Client: The target is a bacterial HTH merR-type domain-containing protein: MNKREIADHEDVSVNTISRWVSLGCPHDRDERGRYIFDPEDVETWRHDNIMPTYNDSDSERPSPKEIATFGLNMAKTFLGYLESCDRCKKRFLADVEAAGKK
The starting minibinder is: SEEEREIRAINREREAALERIDEKAEELAEQIESPERRREFLLLVASVLDGLERLGKIAEEGGDGASEVMLESKEKAKEAIEVLLN

Here is the predicted structure of the unmutated complex.
């Protein structure tokens, strides 16, 4: 499968496949350098390194709106923590530089 | 329906947030000196992005595993922050 075909097979974006390749997702290249993916190898790597596929065998089932709301709230919270960590590092580096000038 | 419209609006906002997460994570990863820790961080972020995209699709189209994806996404996000702080 080429990159677009494997992205469709995995139900992800082409950009996601590119990210996975940079993180070690298994692939080959043809004689012209184009990517070749084996779907079984990609799914095994995804399961082992990203997140497995789950079944709802005995979990409480949240409503569609609850699922969407969780996804948004989690994304906003995680982004907030990432931005906070960045601000802490920048402040520390600025403080070190100021101290070094004295 | 109205609910379907609401869910799509929530998902569009989530996608915008995920794009910002992707960008910020790349910036933060460049500041991680250890290649092993950098890869660990980026794999954790990739797991969060994958999980949150799956939740959006389950909300719009149906499917299994939402509760487990919610729990795992939360755990992976915590682990990613821990890699940054340690």

Consultant: All structures and binding effects here are model predictions, so experiments might show something different.

Client: The first trial is F41M. In the binder's second helix, F41 rests against target L82. Estimate whether F41M improves, impairs, or maintains binding.

Consultant: Likely maintains. M41 makes no lasting target contact, which suggests the ring's contact with L82 is dispensable. The starting design remains the current lead.

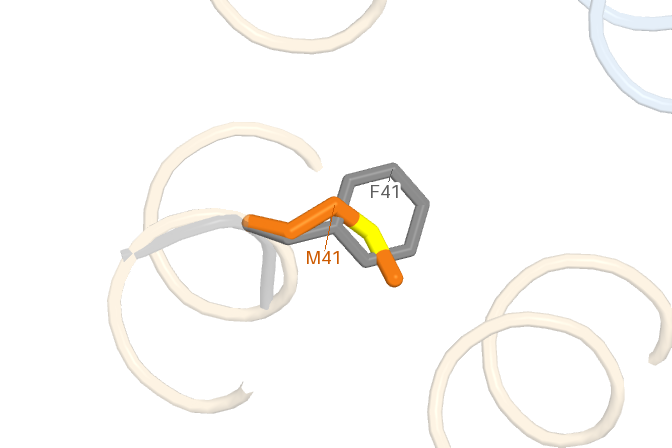
F41M, with the old binder overlaid on the new pose, the old side chain gray and the new orange; target residues, blue in close-ups, are too distant to appear. Here and below, any dashes link polar atoms that lie close in one sampled model; only those that persist from model to model count as bonds in the text.

Client: Binder E3, in the first helix, grazes target K65, while I81, in the third, contacts target F78, Y81, L82 and C85. True or false: E3I+I81M strengthens binding.

Consultant: False; predicted binding is essentially unchanged. I3 has no stable contact, and M81 keeps only target F78 and Y81. Binder L42 and L85 also lose contacts. Covering those aromatic rings may be enough at position 81, but the pair is not kept.

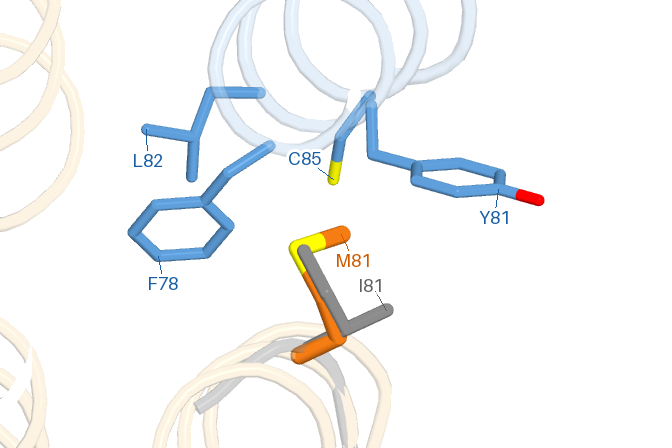
I81M with target F78, Y81, L82 and C85.

Client: Binder A59, late in the second helix, sits against target I67 and A68, and E72, in the third, against target M51. Hypothetically, would A59F+E72L make binding worse or better?

Consultant: Worse, by prediction. L72 still meets target M51, but F59 touches target P64 instead of its old partners, and binder M70 loses target P62. The ring may be too bulky for an alanine's space, though neither substitution is tested alone.

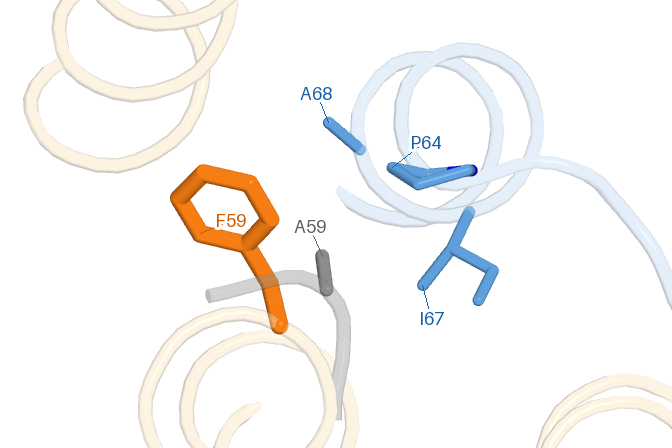
A59F with target P64, I67 and A68.

Client: In the binder's second helix, R54 lies near the like-charged target R46, and L55 nestles against target I67 and F70. If the R54K+L55Q variant were made, would it lose grip?

Consultant: Yes, its grip is predicted to loosen. K54 leaves the like-charge pairing in place. Q55 keeps only target F70, and binder M70 loses target P62 and I67. A polar amide plausibly suits this greasy patch less than leucine does, although R54K may contribute.

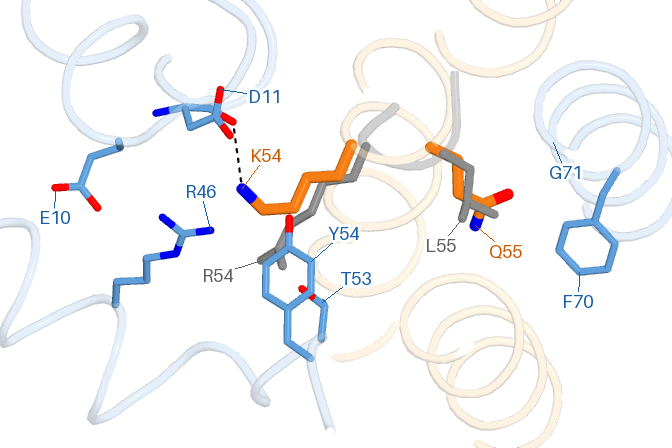
R54K+L55Q with target residues including R46, Y54, F70 and G71.

Client: In the binder's first helix, I10 touches target A68 and L72, and E13 touches L72 and forms a salt bridge with target K76. Estimate whether I10V+E13K improves, impairs, or maintains binding.

Consultant: Likely maintains. Both new side chains preserve the packing, while the salt bridge disappears. That bridge may be worth little, as is common where water competes for the charges. The current lead stays.

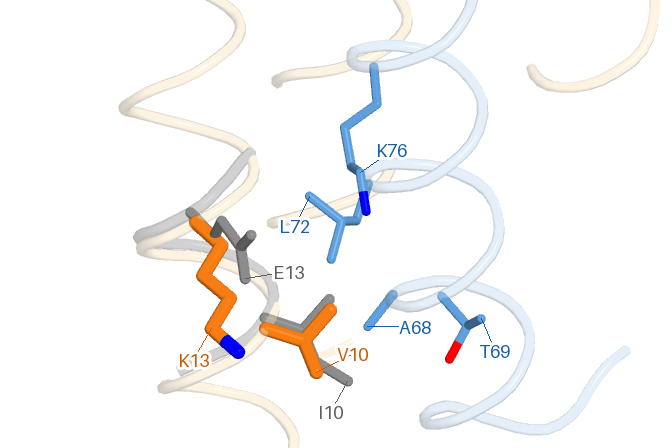
I10V+E13K with target A68, T69, L72 and K76.

Client: Binder E68, early in the third helix, leans on target Y54 close to the acidic target D56. True or false: E68S strengthens binding.

Consultant: False; modelled binding is about the same. S68 still reaches Y54 and removes the like-charge pairing, so that repulsion is probably mild. The substitution is not carried forward.

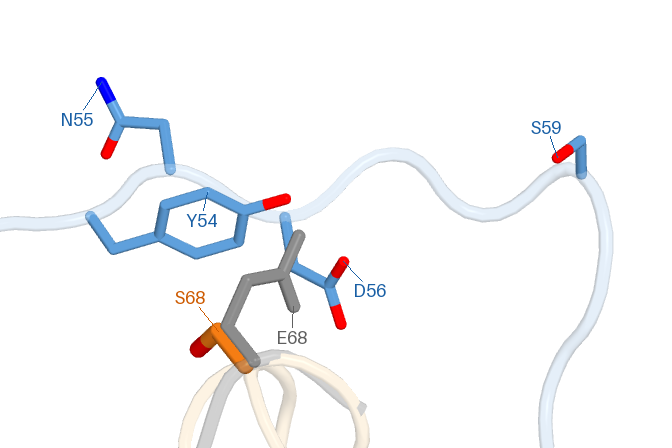
E68S with target Y54, N55, D56 and S59.

Client: Binder R39, in the second helix, hydrogen-bonds to the backbone of target L23. Binder D64, in the loop before the third helix, touches target D56 and forms a salt bridge with target R61. Hypothetically, would R39Q+D64S make binding worse or better?

Consultant: Better, the prediction says, and this becomes the current lead. Q39 keeps the hydrogen bond and also rests against L23. S64 gives up the salt bridge but stays against D56 and hydrogen-bonds to the backbone of target Y54. A small neutral residue may suit a spot beside an aspartate, though the credit cannot be divided between the substitutions.

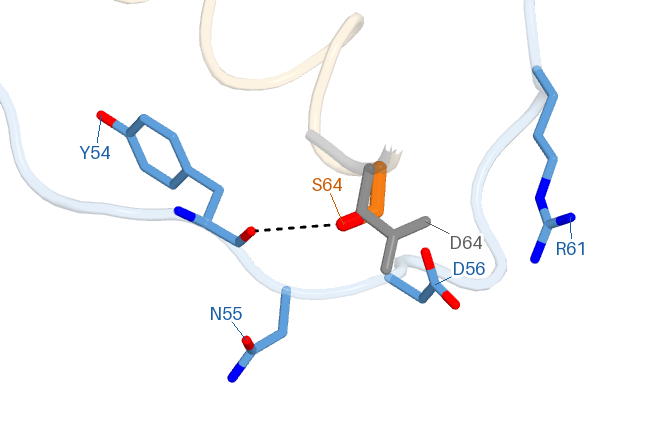
D64S with target Y54, N55, D56 and R61.

Client: Binder L55 contacts target I67 and F70, and S73, in the third helix, just brushes target M51. If the L55F+S73R variant were made, would it lose grip?

Consultant: Yes, its grip is expected to loosen greatly. The binder cannot be placed reliably on the target, so its new contacts are unknown. Both side chains grow, making crowding possible, but that is only a guess.

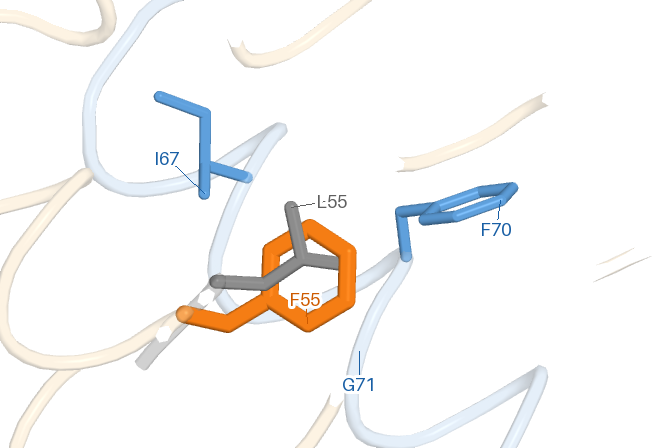
L55F with target I67, F70 and G71.

Client: Binder A66, at the start of the third helix, touches target I67. Estimate whether A66P improves, impairs, or maintains binding.

Consultant: Likely improves, and by a wide margin. P66 keeps I67 and adds R61 and P62 in the target's loop, while binder K74 gains target M74. Proline is often comfortable at the start of a helix, and its ring may both stiffen the backbone and fill space against that loop. A66P joins R39Q+D64S in the current lead.

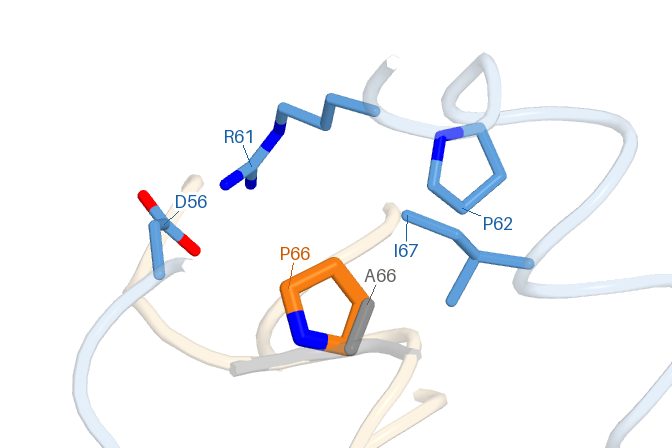
A66P with target D56, R61, P62 and I67.

Client: Binder K24, in the first helix, lies along target L82 and forms a salt bridge with target D86, near target K90. Binder L42, in the second, touches target L23. True or false: K24I+L42I strengthens binding.

Consultant: False; predicted binding gets much weaker. I24 touches target L82, E83 and D86 but cannot form a salt bridge, and I42 keeps L23. Binder Q31 loses its hydrogen bond to D86, and binder L43 and V45 lose target W45 and F78, respectively. Depriving D86 of polar partners may be costly, or branching at position 42 may disturb the second helix.

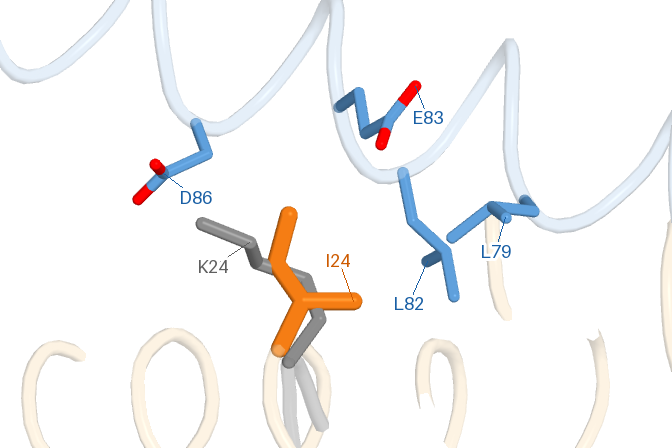
K24I with target L79, L82, E83 and D86.

Client: Binder I21, in the first helix, fits among target A75, F78, L79 and L82. Binder L43, in the second, meets target L23 and W45. Hypothetically, would I21L+L43F make binding worse or better?

Consultant: Far worse, as modelled. L21 keeps the same partners, but F43 makes no stable contact, and binder Q39 and L42 lose interactions with target L23. That points toward a poor fit for the larger ring, without clearing I21L.

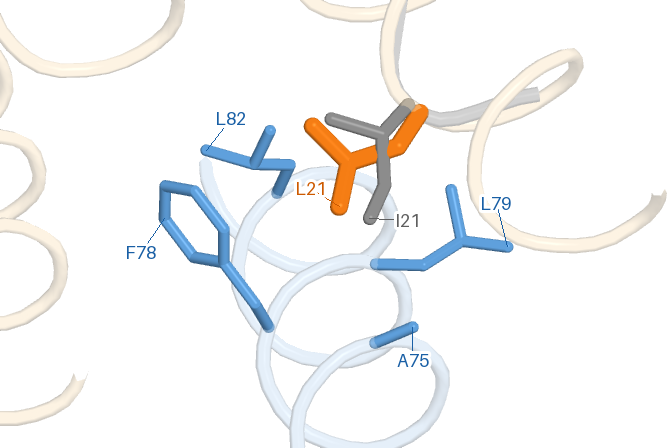
I21L, with the old binder overlaid on the new pose, beside target A75, F78, L79 and L82.

Client: In the current lead, E3 only skims target P64 and K65. If the E3A variant were made, would it lose grip?

Consultant: Yes, its computed grip loosens sharply. A3 has no lasting contact, and distant contacts shift: binder I21 loses target L82 and binder V45 loses target F78, while others form. The contacts do not explain so large a drop, especially as E3I was tolerated in an earlier pair.

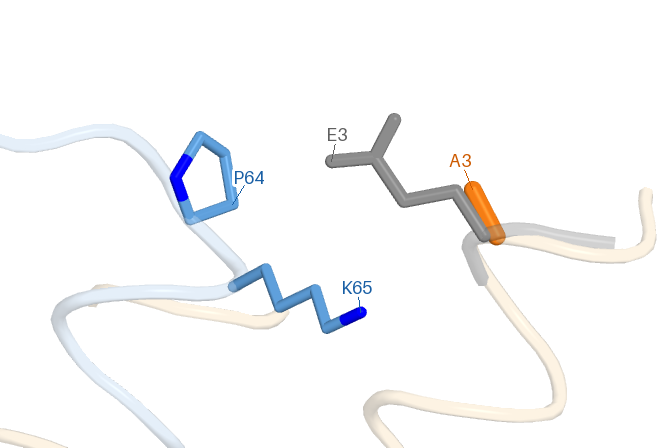
E3A with target P64 and K65.

Client: In the binder's first helix, E6 forms a salt bridge with target K65, and L28 lies against target L82 and D86. Estimate whether E6W+L28K improves, impairs, or maintains binding.

Consultant: Likely impairs, severely. W6 rests on K65 without pairing with its charge. K28 gains a salt bridge to D86 but leaves L82, and binder Q31 loses its hydrogen bond to D86. The new bridge apparently cannot repay these losses, and either substitution could be responsible.

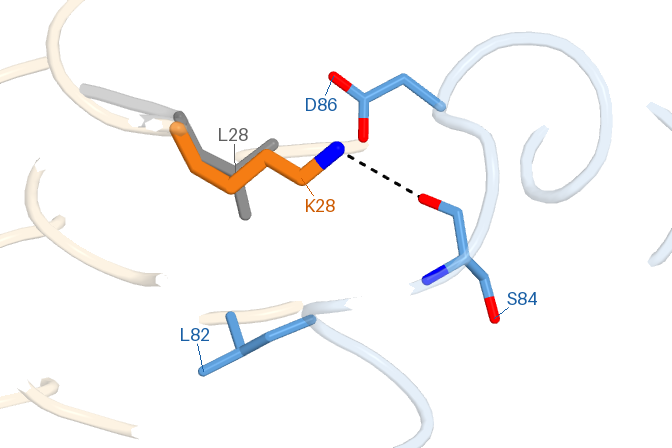
L28K with target L82, S84 and D86.

Client: In the binder's second helix, D50 forms a salt bridge with target R46 and touches target I50. Binder K57 holds target D11 through packing, a salt bridge and a hydrogen bond to its backbone. True or false: D50E+K57E strengthens binding.

Consultant: False; binding is predicted to get far weaker. Neither glutamate keeps a stable contact, and binder R54 loses its hydrogen bond to the backbone of target M51. E57 is probably repelled by D11, and E50 may be too long for its site, but their effects are not separated.

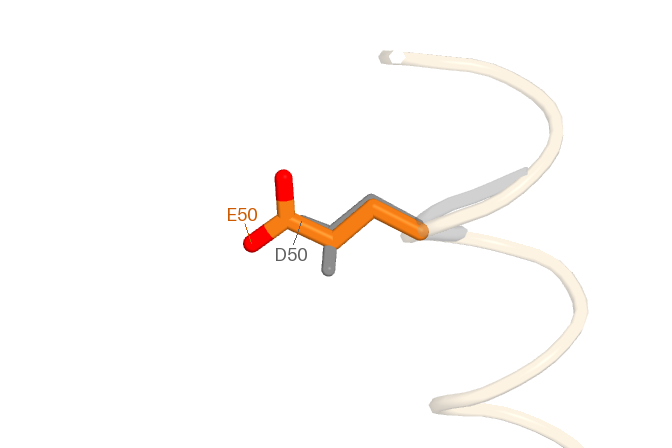
D50E, with the old binder overlaid on the new pose and no target residue near enough to draw.

Client: In the binder's first helix, R20 touches target L79 and forms a salt bridge with target E83, while E27 sits near the like-charged target D86. Hypothetically, would R20D+E27K make binding worse or better?

Consultant: Much worse, by prediction. D20 keeps L79 but loses the bridge, and K27 finds no steady partner. Binder A17 and I21 also lose some packing. Reversing the charge facing E83 may cost more than any relief at position 27 provides.

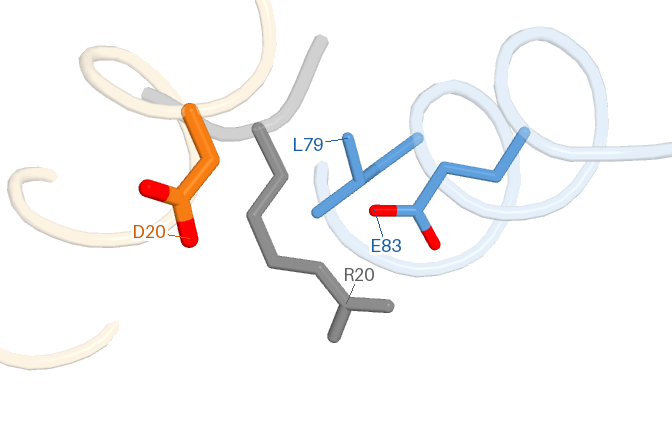
R20D with target L79 and E83.

Client: Binder E3 grazes target P64 and K65, and A59 now sits against target P64, I67 and A68. If the E3D+A59V variant were made, would it lose grip?

Consultant: No, its predicted grip stays about the same. D3 brushes K65, and V59 keeps alanine's partners, though some contacts elsewhere drop away. Valine seems to fit where phenylalanine may not. The current lead is unchanged.

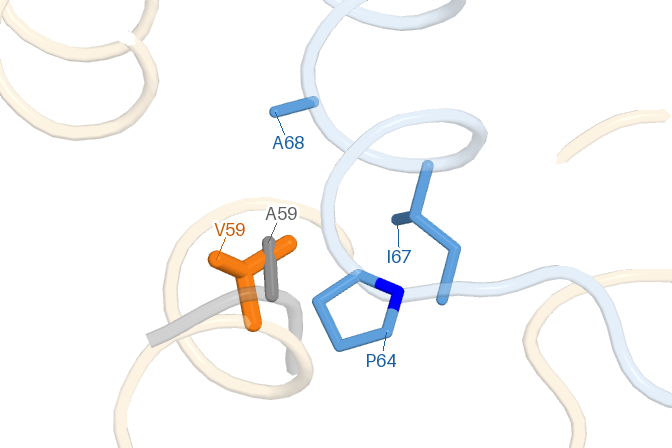
A59V with target P64, I67 and A68.

Client: Which design is best overall?

Consultant: The one carrying R39Q+D64S+A66P, predicted to bind far better than the start. Its sequence is: SEEEREIRAINREREAALERIDEKAEELAEQIESPERRQEFLLLVASVLDGLERLGKIAEEGGSGPSEVMLESKEKAKEAIEVLLN

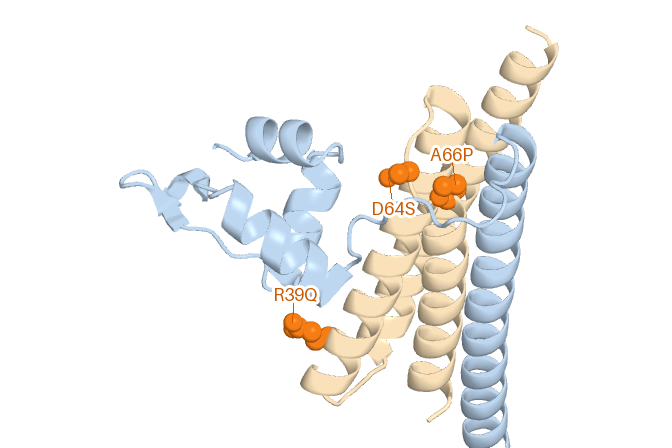
The final complex, with the target pale blue, the binder pale orange and the side chains changed by R39Q+D64S+A66P as orange spheres.

Client: What does this target want from a binder?

Consultant: The predictions favor hydrophobic cover along the target helix bearing I67, F70, F78 and L82, supplied by binder residues such as I21, L28, L55, M70 and I81, with L42 and L43 against target L23. The clearest single gain is proline at binder position 66, beside the target's loop. Neutral hydrogen-bonding residues at 39 and 64 help as a pair.

Around that core, the predictions favor complementary charges: binder E6, R20, K24, D50 and K57 facing target K65, E83, D86, R46 and D11, respectively. They disfavor removing or reversing those charges, lengthening D50, putting polar side chains at binder 28 or 55, and placing aromatic rings at 43, 55 or 59, although all these warnings come from paired substitutions. Alanine at binder position 3 is also disfavored, for unclear reasons. Binder positions 10, 13, 41, 68 and 81 appear to tolerate the substitutions tried.